Client: The target is VRR-NUC domain-containing protein: MREAVVENKLRNATKQRGGIALKFTSPGLAGVPDRLIILPGEKYAFVEVKRPGGKTRPIQKIRHQQLRNLGCKVYILDHPDNITDILNEIQAV
The starting minibinder is: STPREKALIRMLIQVLEDLIALMQKRVRIDRNPGYVPDYEEMSADVLALTPAQRARNKRILNRFIAKVQRRVARLRAQL

Modelled complex:
């Protein structure tokens, strides 16, 4: 399964909940997650989308931990079966 | 705060400002349907949105832009 298929499933599931999935980059900063998910109630999280079996690069691990230390939610999505649980966790708070 | 803490705060400010710029661009695209943005912003989902769905997305994005702008201001006050 290609990364784009996982990405499209995340976008569609986010839309079904009344949210918006954005792809972005932060020029000049390596390892920033490549997705932001916004759900109703101004709830949000950063999501790194990977193909199944894809690995998180070392710079991504460091950046994700830095963001988490500053209070951001950061998820890694490497299989569509995890989409529902991730979206439920974002919505629950 | 320590110099390491300030460096992390500056990193988060940069991420959040990049996010604001992206969301503001998306709001402008939804306002101007004749504008053709880069390929990813013209996904089939974006092209299929009704006027009501576009207005709703614009409201969501504008509220979130304001929220992120307030967070950036608080972070800058810590520097």
């Amino acid at each position: 399964m290609r990364e784009a298929v996982v990405e499209n499933k995340l976008r569609n599931a986010t839309k079904q909940r009344g949210g918006i999935a954005l792809k972005f980059t932060s020029p000049g900063l390596a390892g920033v997650p490549d997705r932001l998910i916004i759900l109703p109630g101004e709830k949000y999280a950063f999501v790194e989308v990977k193909r199944p079996g894809g690995k998180t690069r070392p710079i991504q691990k460091i950046r994700h931990q830095q963001l988490r230390n500053l209070g951001c939610k950061v998820y890694i999505l490497d299989h569509p079966d995890n989409i529902t649980d991730i979206l439920n966790e974002i919505q629950a708070v | 705060s320590t110099p390491r803490e300030k460096a992390l705060i500056r990193m988060l400010i940069q991420v959040l400002e990049d996010l604001i710029a992206l969301m503001q661009k998306r709001v402008r695209i939804d306002r101007n349907p004749g504008y053709v943005p880069d390929y990813e912003e013209m996904s089939a989902d974006v092209l299929a949105l009704t006027p009501a769905q576009r207005a709703r997305n614009k409201r969501i994005l504008n509220r979130f832009i304001a929220k992120v702008q307030r967070r950036v201001a608080r972070l800058r006050a810590q520097l």

Consultant: The structures and binding effects described here are plausible, but they are computed rather than measured.

Client: What does R71Q do in the binder's third helix?

Consultant: Computed binding goes down. Arginine hydrogen-bonds to the target's Y44 and the backbone of its L70. The shorter glutamine keeps only the Y44 bond, so the missing backbone link may explain the loss. The starting design remains the template, the best so far and the basis for changes.

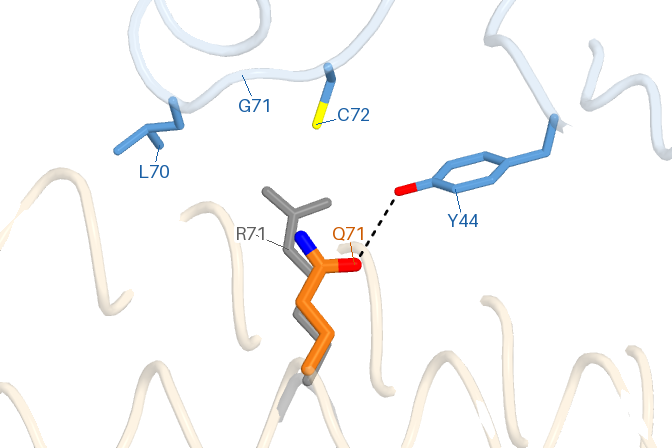
R71Q beside target Y44 and L70, with the old side chain gray, the new one orange and target residues blue. Each close-up shows one of several predicted models, with close polar atoms joined by dashes; only those that persist from model to model count as bonds in the text.

Client: What about D38G, in a binder loop?

Consultant: It is predicted to boost binding, and this design becomes the template. Neither residue holds a target contact, so glycine's flexibility may act indirectly. Binder E41 gains a salt bridge to target R35, binder R26 meets target L22, and binder M23 shifts from that leucine to target I38. The binder's V15 and I60 lose some packing.

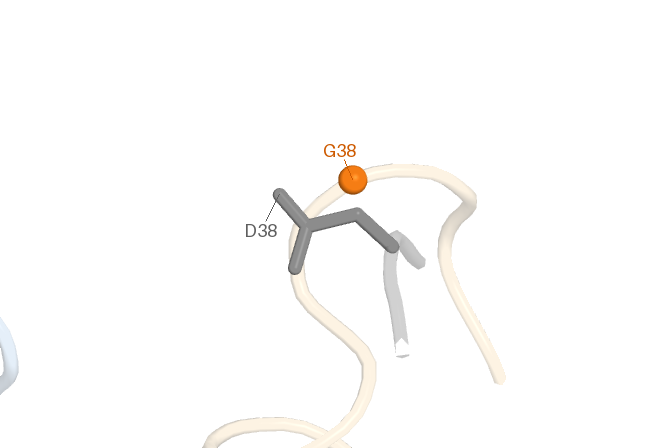
D38G, with no target residue near enough to draw.

Client: And D45I, in the binder's second helix?

Consultant: Computed binding holds steady, and the template stays. Aspartate forms salt bridges with target R11 and K15, whereas isoleucine only grazes R11. Binder E41 also loses its bridge to target R35, though renewed packing by binder V15 and I60 may compensate.

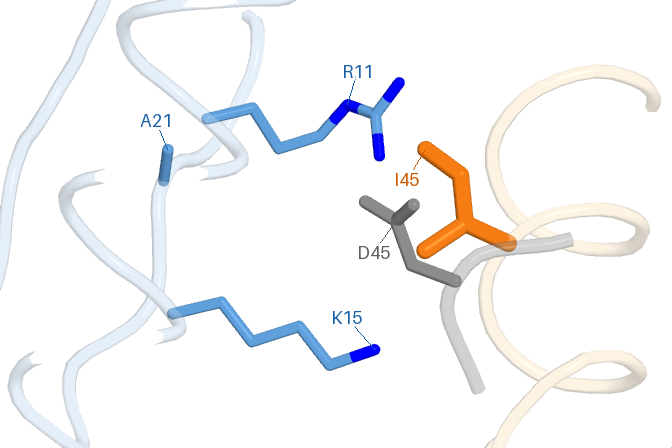
D45I with target R11, K15 and A21.

Client: How does R56E fare in the binder's third helix?

Consultant: It comes out level in the prediction and is not kept. Arginine lies against target G18 and hydrogen-bonds to its backbone, while glutamate makes no lasting contact. Since even a charge reversal is tolerated, that bond seems to contribute little.

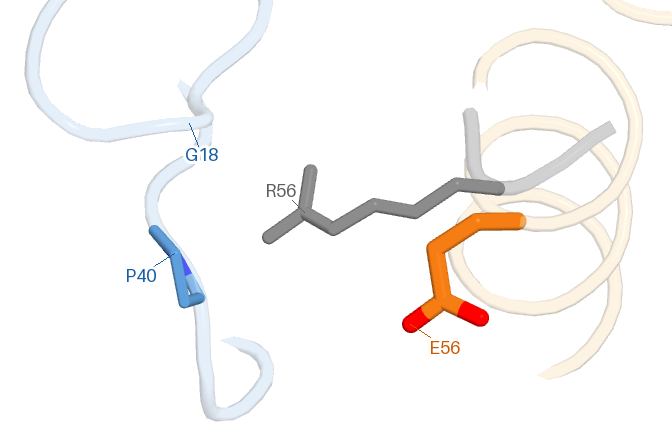
R56E with target G18 and P40.

Client: What happens with D18W, in the binder's first helix?

Consultant: The modelled interaction gets much weaker, so aspartate stays. It rests against target F24 and S26 and hydrogen-bonds to the serine. Tryptophan also reaches target P27 and L29 but loses the bond, and binder M11 parts from target R63 and Q66. The bulky ring probably disturbs how the helix sits.

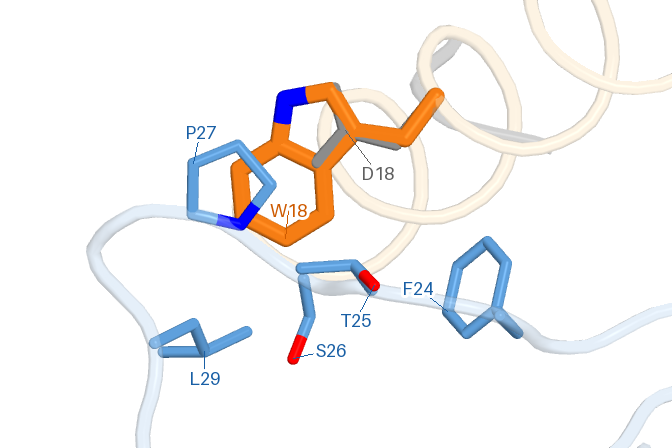
D18W with target F24, S26, P27 and L29.

Client: Back in the binder's third helix, what about R56Q?

Consultant: Predicted binding is essentially unchanged, so the template stands. Glutamine gives up the contacts with target G18, and binder K67 loses its hydrogen bond to the backbone of target E42. Neither backbone bond appears essential.

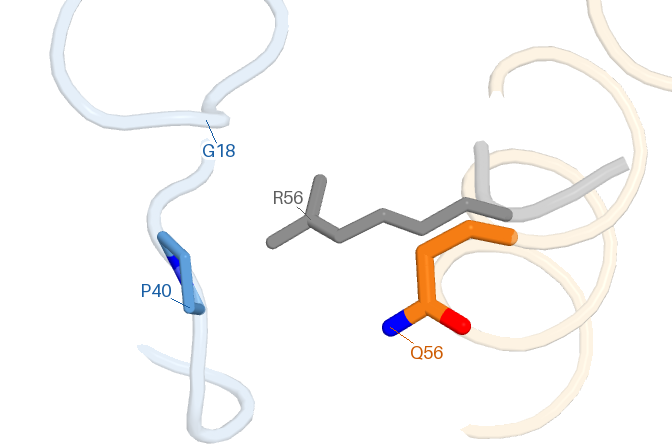
R56Q near target G18 and P40.

Client: What does D45L do in the binder's second helix?

Consultant: There is no clear predicted gain or loss, and it is not adopted. Leucine replaces the salt bridges to target R11 and K15 with packing against R11, while contacts elsewhere reshuffle. Arginine's long carbon stem may offer a nonpolar side chain an adequate substitute for charge pairing.

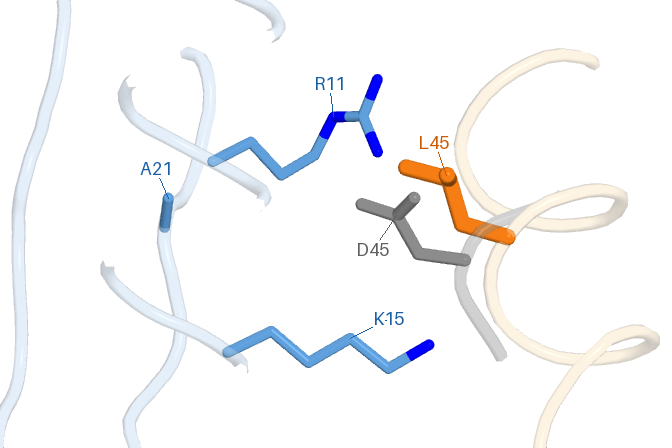
D45L beside target R11, K15 and A21.

Client: And M42H, in the same binder helix?

Consultant: The modelled interaction stays about as strong, and methionine remains. It only brushes target L22, whereas histidine sits against target L22 and K23 and hydrogen-bonds to the K23 backbone. Costs elsewhere may cancel this: binder D45 loses its bridge to target K15, and binder E41 approaches the like-charged target E7.

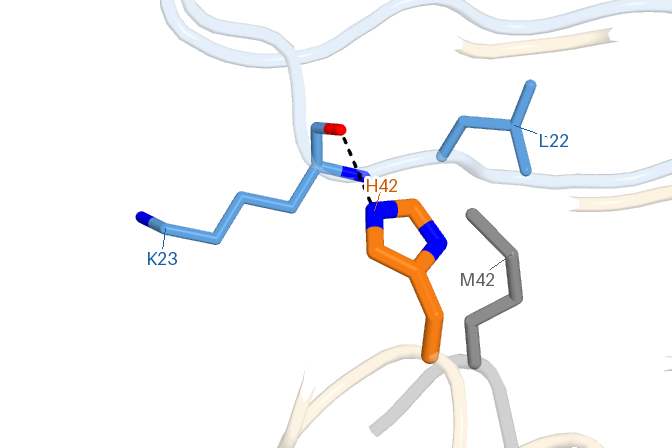
M42H with target L22 and K23.

Client: How about V15L, in the binder's first helix?

Consultant: It ties with the template in the prediction and is set aside. Valine nestles against target F24, F46 and L67; leucine exchanges F46 for target L29. Binder L19 and F64 gain packing while M11 and M23 lose some. This hydrophobic patch seems to accept either size.

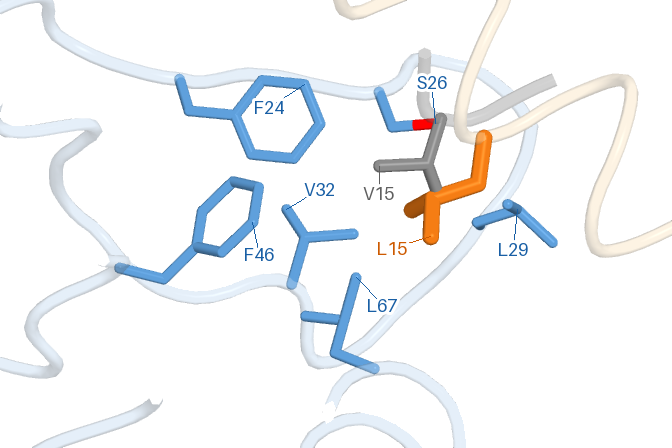
V15L among target F24, L29, F46 and L67.

Client: What does L19A do, one turn along that helix?

Consultant: Computed binding goes up, and the change joins D38G in the template. Leucine presses against target F24 and L36, which alanine scarcely reaches. No new contact explains the gain. Perhaps the smaller side chain lets its neighbors settle with less crowding.

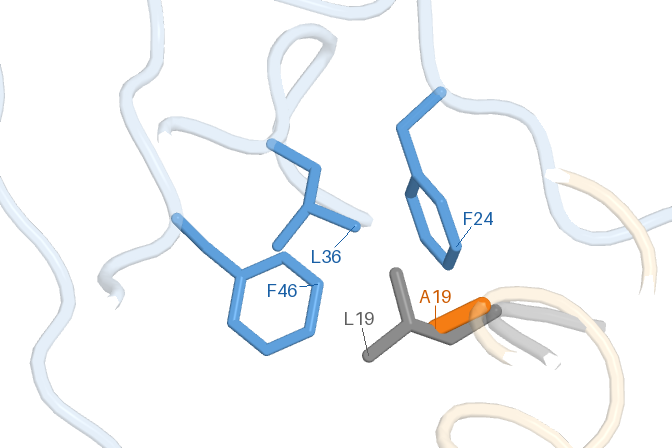
L19A with target F24, L36 and F46.

Client: And F64L, in the binder's third helix?

Consultant: This design comes out ahead in the prediction and becomes the template. Leucine keeps phenylalanine's contacts with target I38 and Y44 and adds target E42. The binder's R63 now meets that E42, and its V68 meets Y44. A smaller hydrophobic side chain may let the helix lie closer to the target.

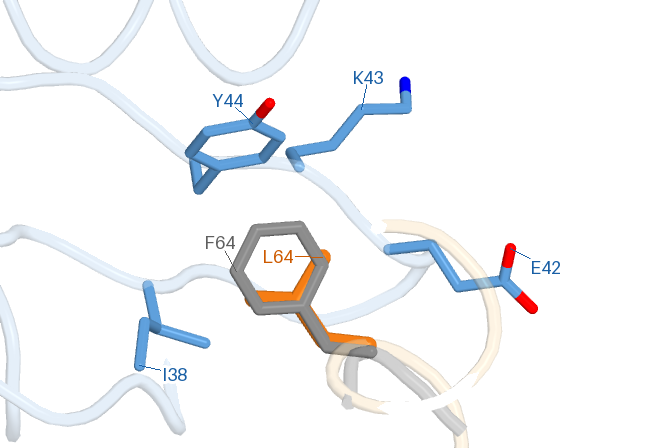
F64L with target I38, E42 and Y44.

Client: What about E41A, in the binder's second helix?

Consultant: It is predicted to diminish binding, so glutamate stays. The acid lies against target R11 and forms salt bridges with both R11 and R35, while alanine holds no contact. Binder R56 also leaves target G18, but the lost charge pairing is the likelier cause.

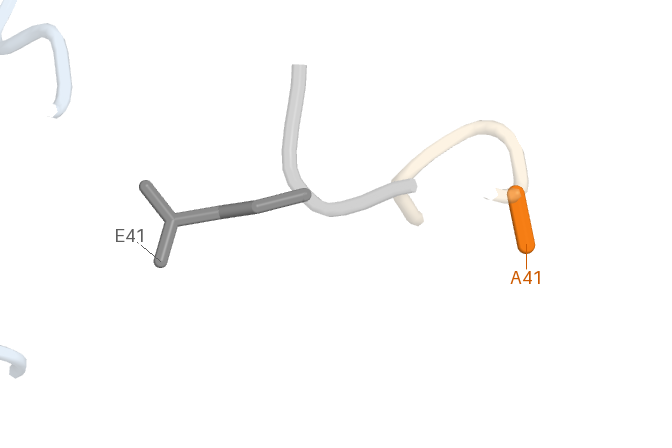
E41A, with the old binder laid onto the new pose and no target residue near enough to draw.

Client: How does D18T fare in the binder's first helix?

Consultant: Computed binding hardly moves, and the template is unchanged. Threonine still touches target F24 and S26 but lacks aspartate's hydrogen bond to S26. That bond therefore looks dispensable, which suggests that tryptophan's large predicted loss comes mainly from its bulk.

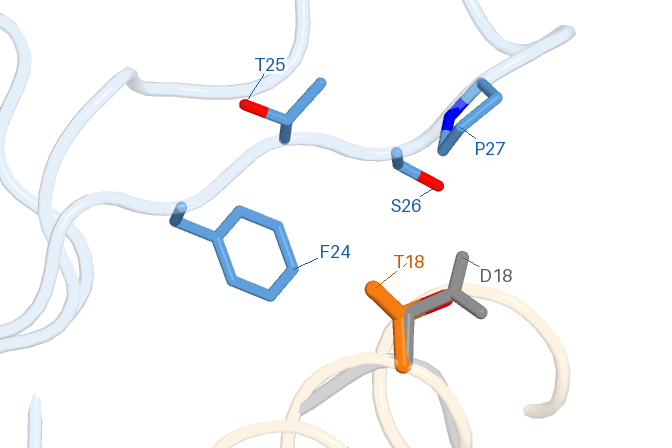
D18T beside target F24, T25, S26 and P27.

Client: What happens with Y35K, in a binder loop?

Consultant: The design comes out behind in the prediction, so tyrosine is retained. Neither side chain steadily touches the target, yet binder E41 loses its packing against target R11 and its bridge to target R35. Tyrosine may help position the second helix, or lysine's charge may draw the glutamate away.

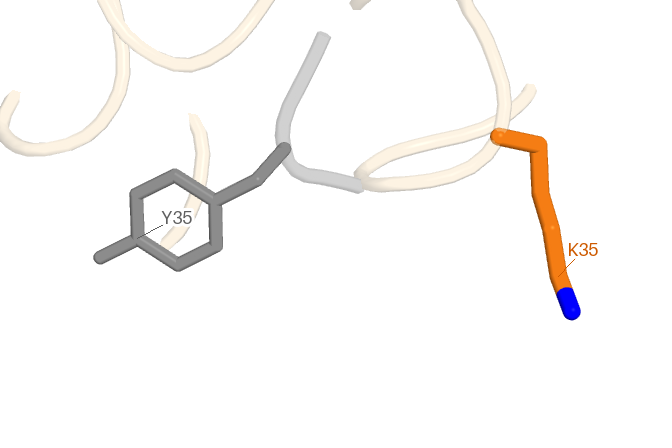
Y35K, with the old binder overlaid on the new pose and no target residue within drawing range.

Client: And R71Y, in the binder's third helix?

Consultant: The modelled interaction is about equally strong, and arginine stays. Tyrosine loses the hydrogen bond to target Y44 but keeps the one to the backbone of target L70. Glutamine does the reverse and brings a predicted loss, so reaching that backbone seems to matter more than carrying a charge.

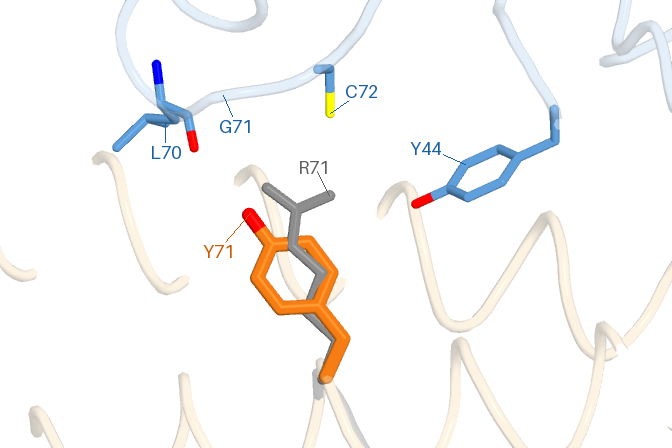
R71Y with target Y44 and L70.

Client: What does D45E do in the binder's second helix?

Consultant: It leaves predicted binding about where it is and is not carried forward. Despite keeping the charge, the longer glutamate loses the bridges to target R11 and K15 and merely skims R11 and A21. As with isoleucine and leucine, these bridges appear optional.

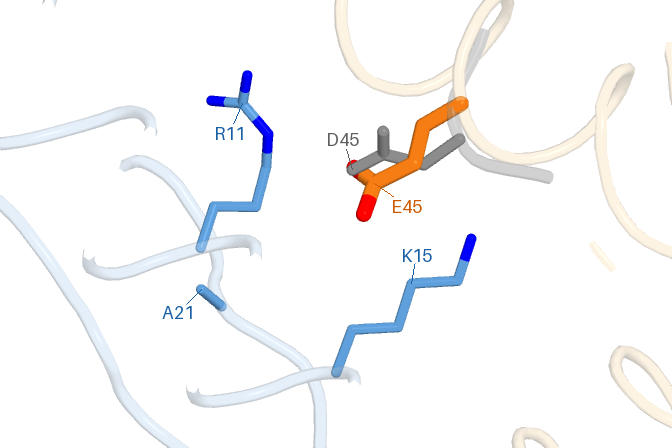
D45E near target R11, K15 and A21.

Client: How about L49S, in a binder loop?

Consultant: The predicted effect is neutral, so the template keeps leucine. Neither residue has a persistent target contact. Binder M23 picks up target L36 and binder R56 loses its packing against target G18, apparently with little net consequence.

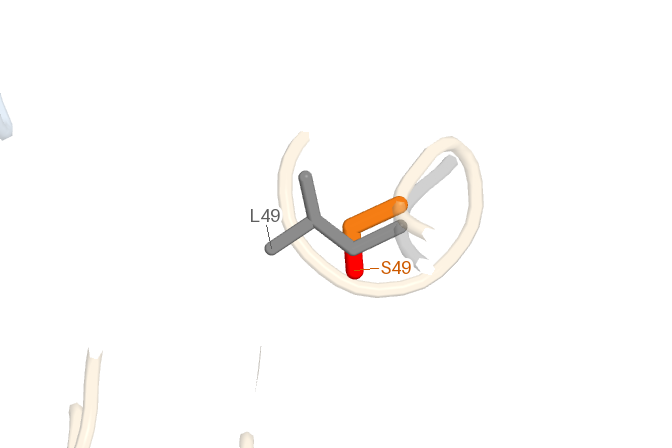
L49S, with no target residue close enough to show.

Client: Which design is best overall?

Consultant: The one combining D38G, L19A and F64L, with a large predicted gain over the start: STPREKALIRMLIQVLEDAIALMQKRVRIDRNPGYVPGYEEMSADVLALTPAQRARNKRILNRLIAKVQRRVARLRAQL

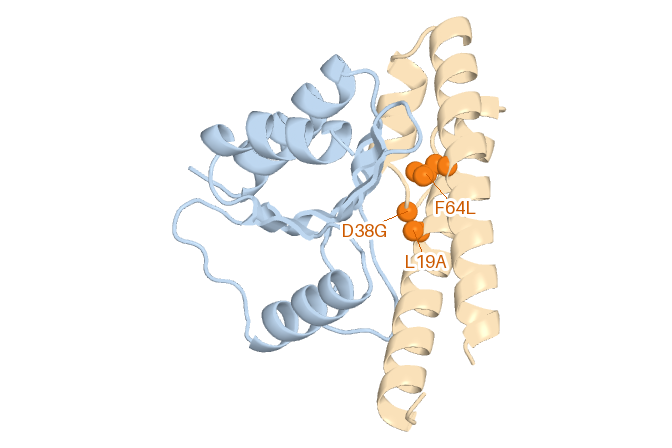
The whole final complex, with the target pale blue, the binder pale orange and side chains that differ from the start as orange spheres.

Client: What does this target want from a binder?

Consultant: The predictions favor a hydrophobic face with modestly sized side chains. On the binder's first helix, M11, L12, V15, L22 and M23 cover a target surface that includes F24, L29, I38, F46, L67 and L70. Alanine is preferred to leucine at binder position 19, and position 18 suits a small polar residue. On the third helix, leucine is preferred to phenylalanine at 64, facing target I38 and Y44, while 71 calls for a hydrogen-bond donor long enough to reach the backbone of target L70.

They also favor an acid at binder position 41, paired with target R11 and R35 and apparently supported by the binder's loop residues G38 and Y35. Binder positions 42, 45, 49 and 56 tolerate the changes tried. The predictions argue against a bulky ring at 18, glutamine at 71, lysine at 35 and removing the acid at 41.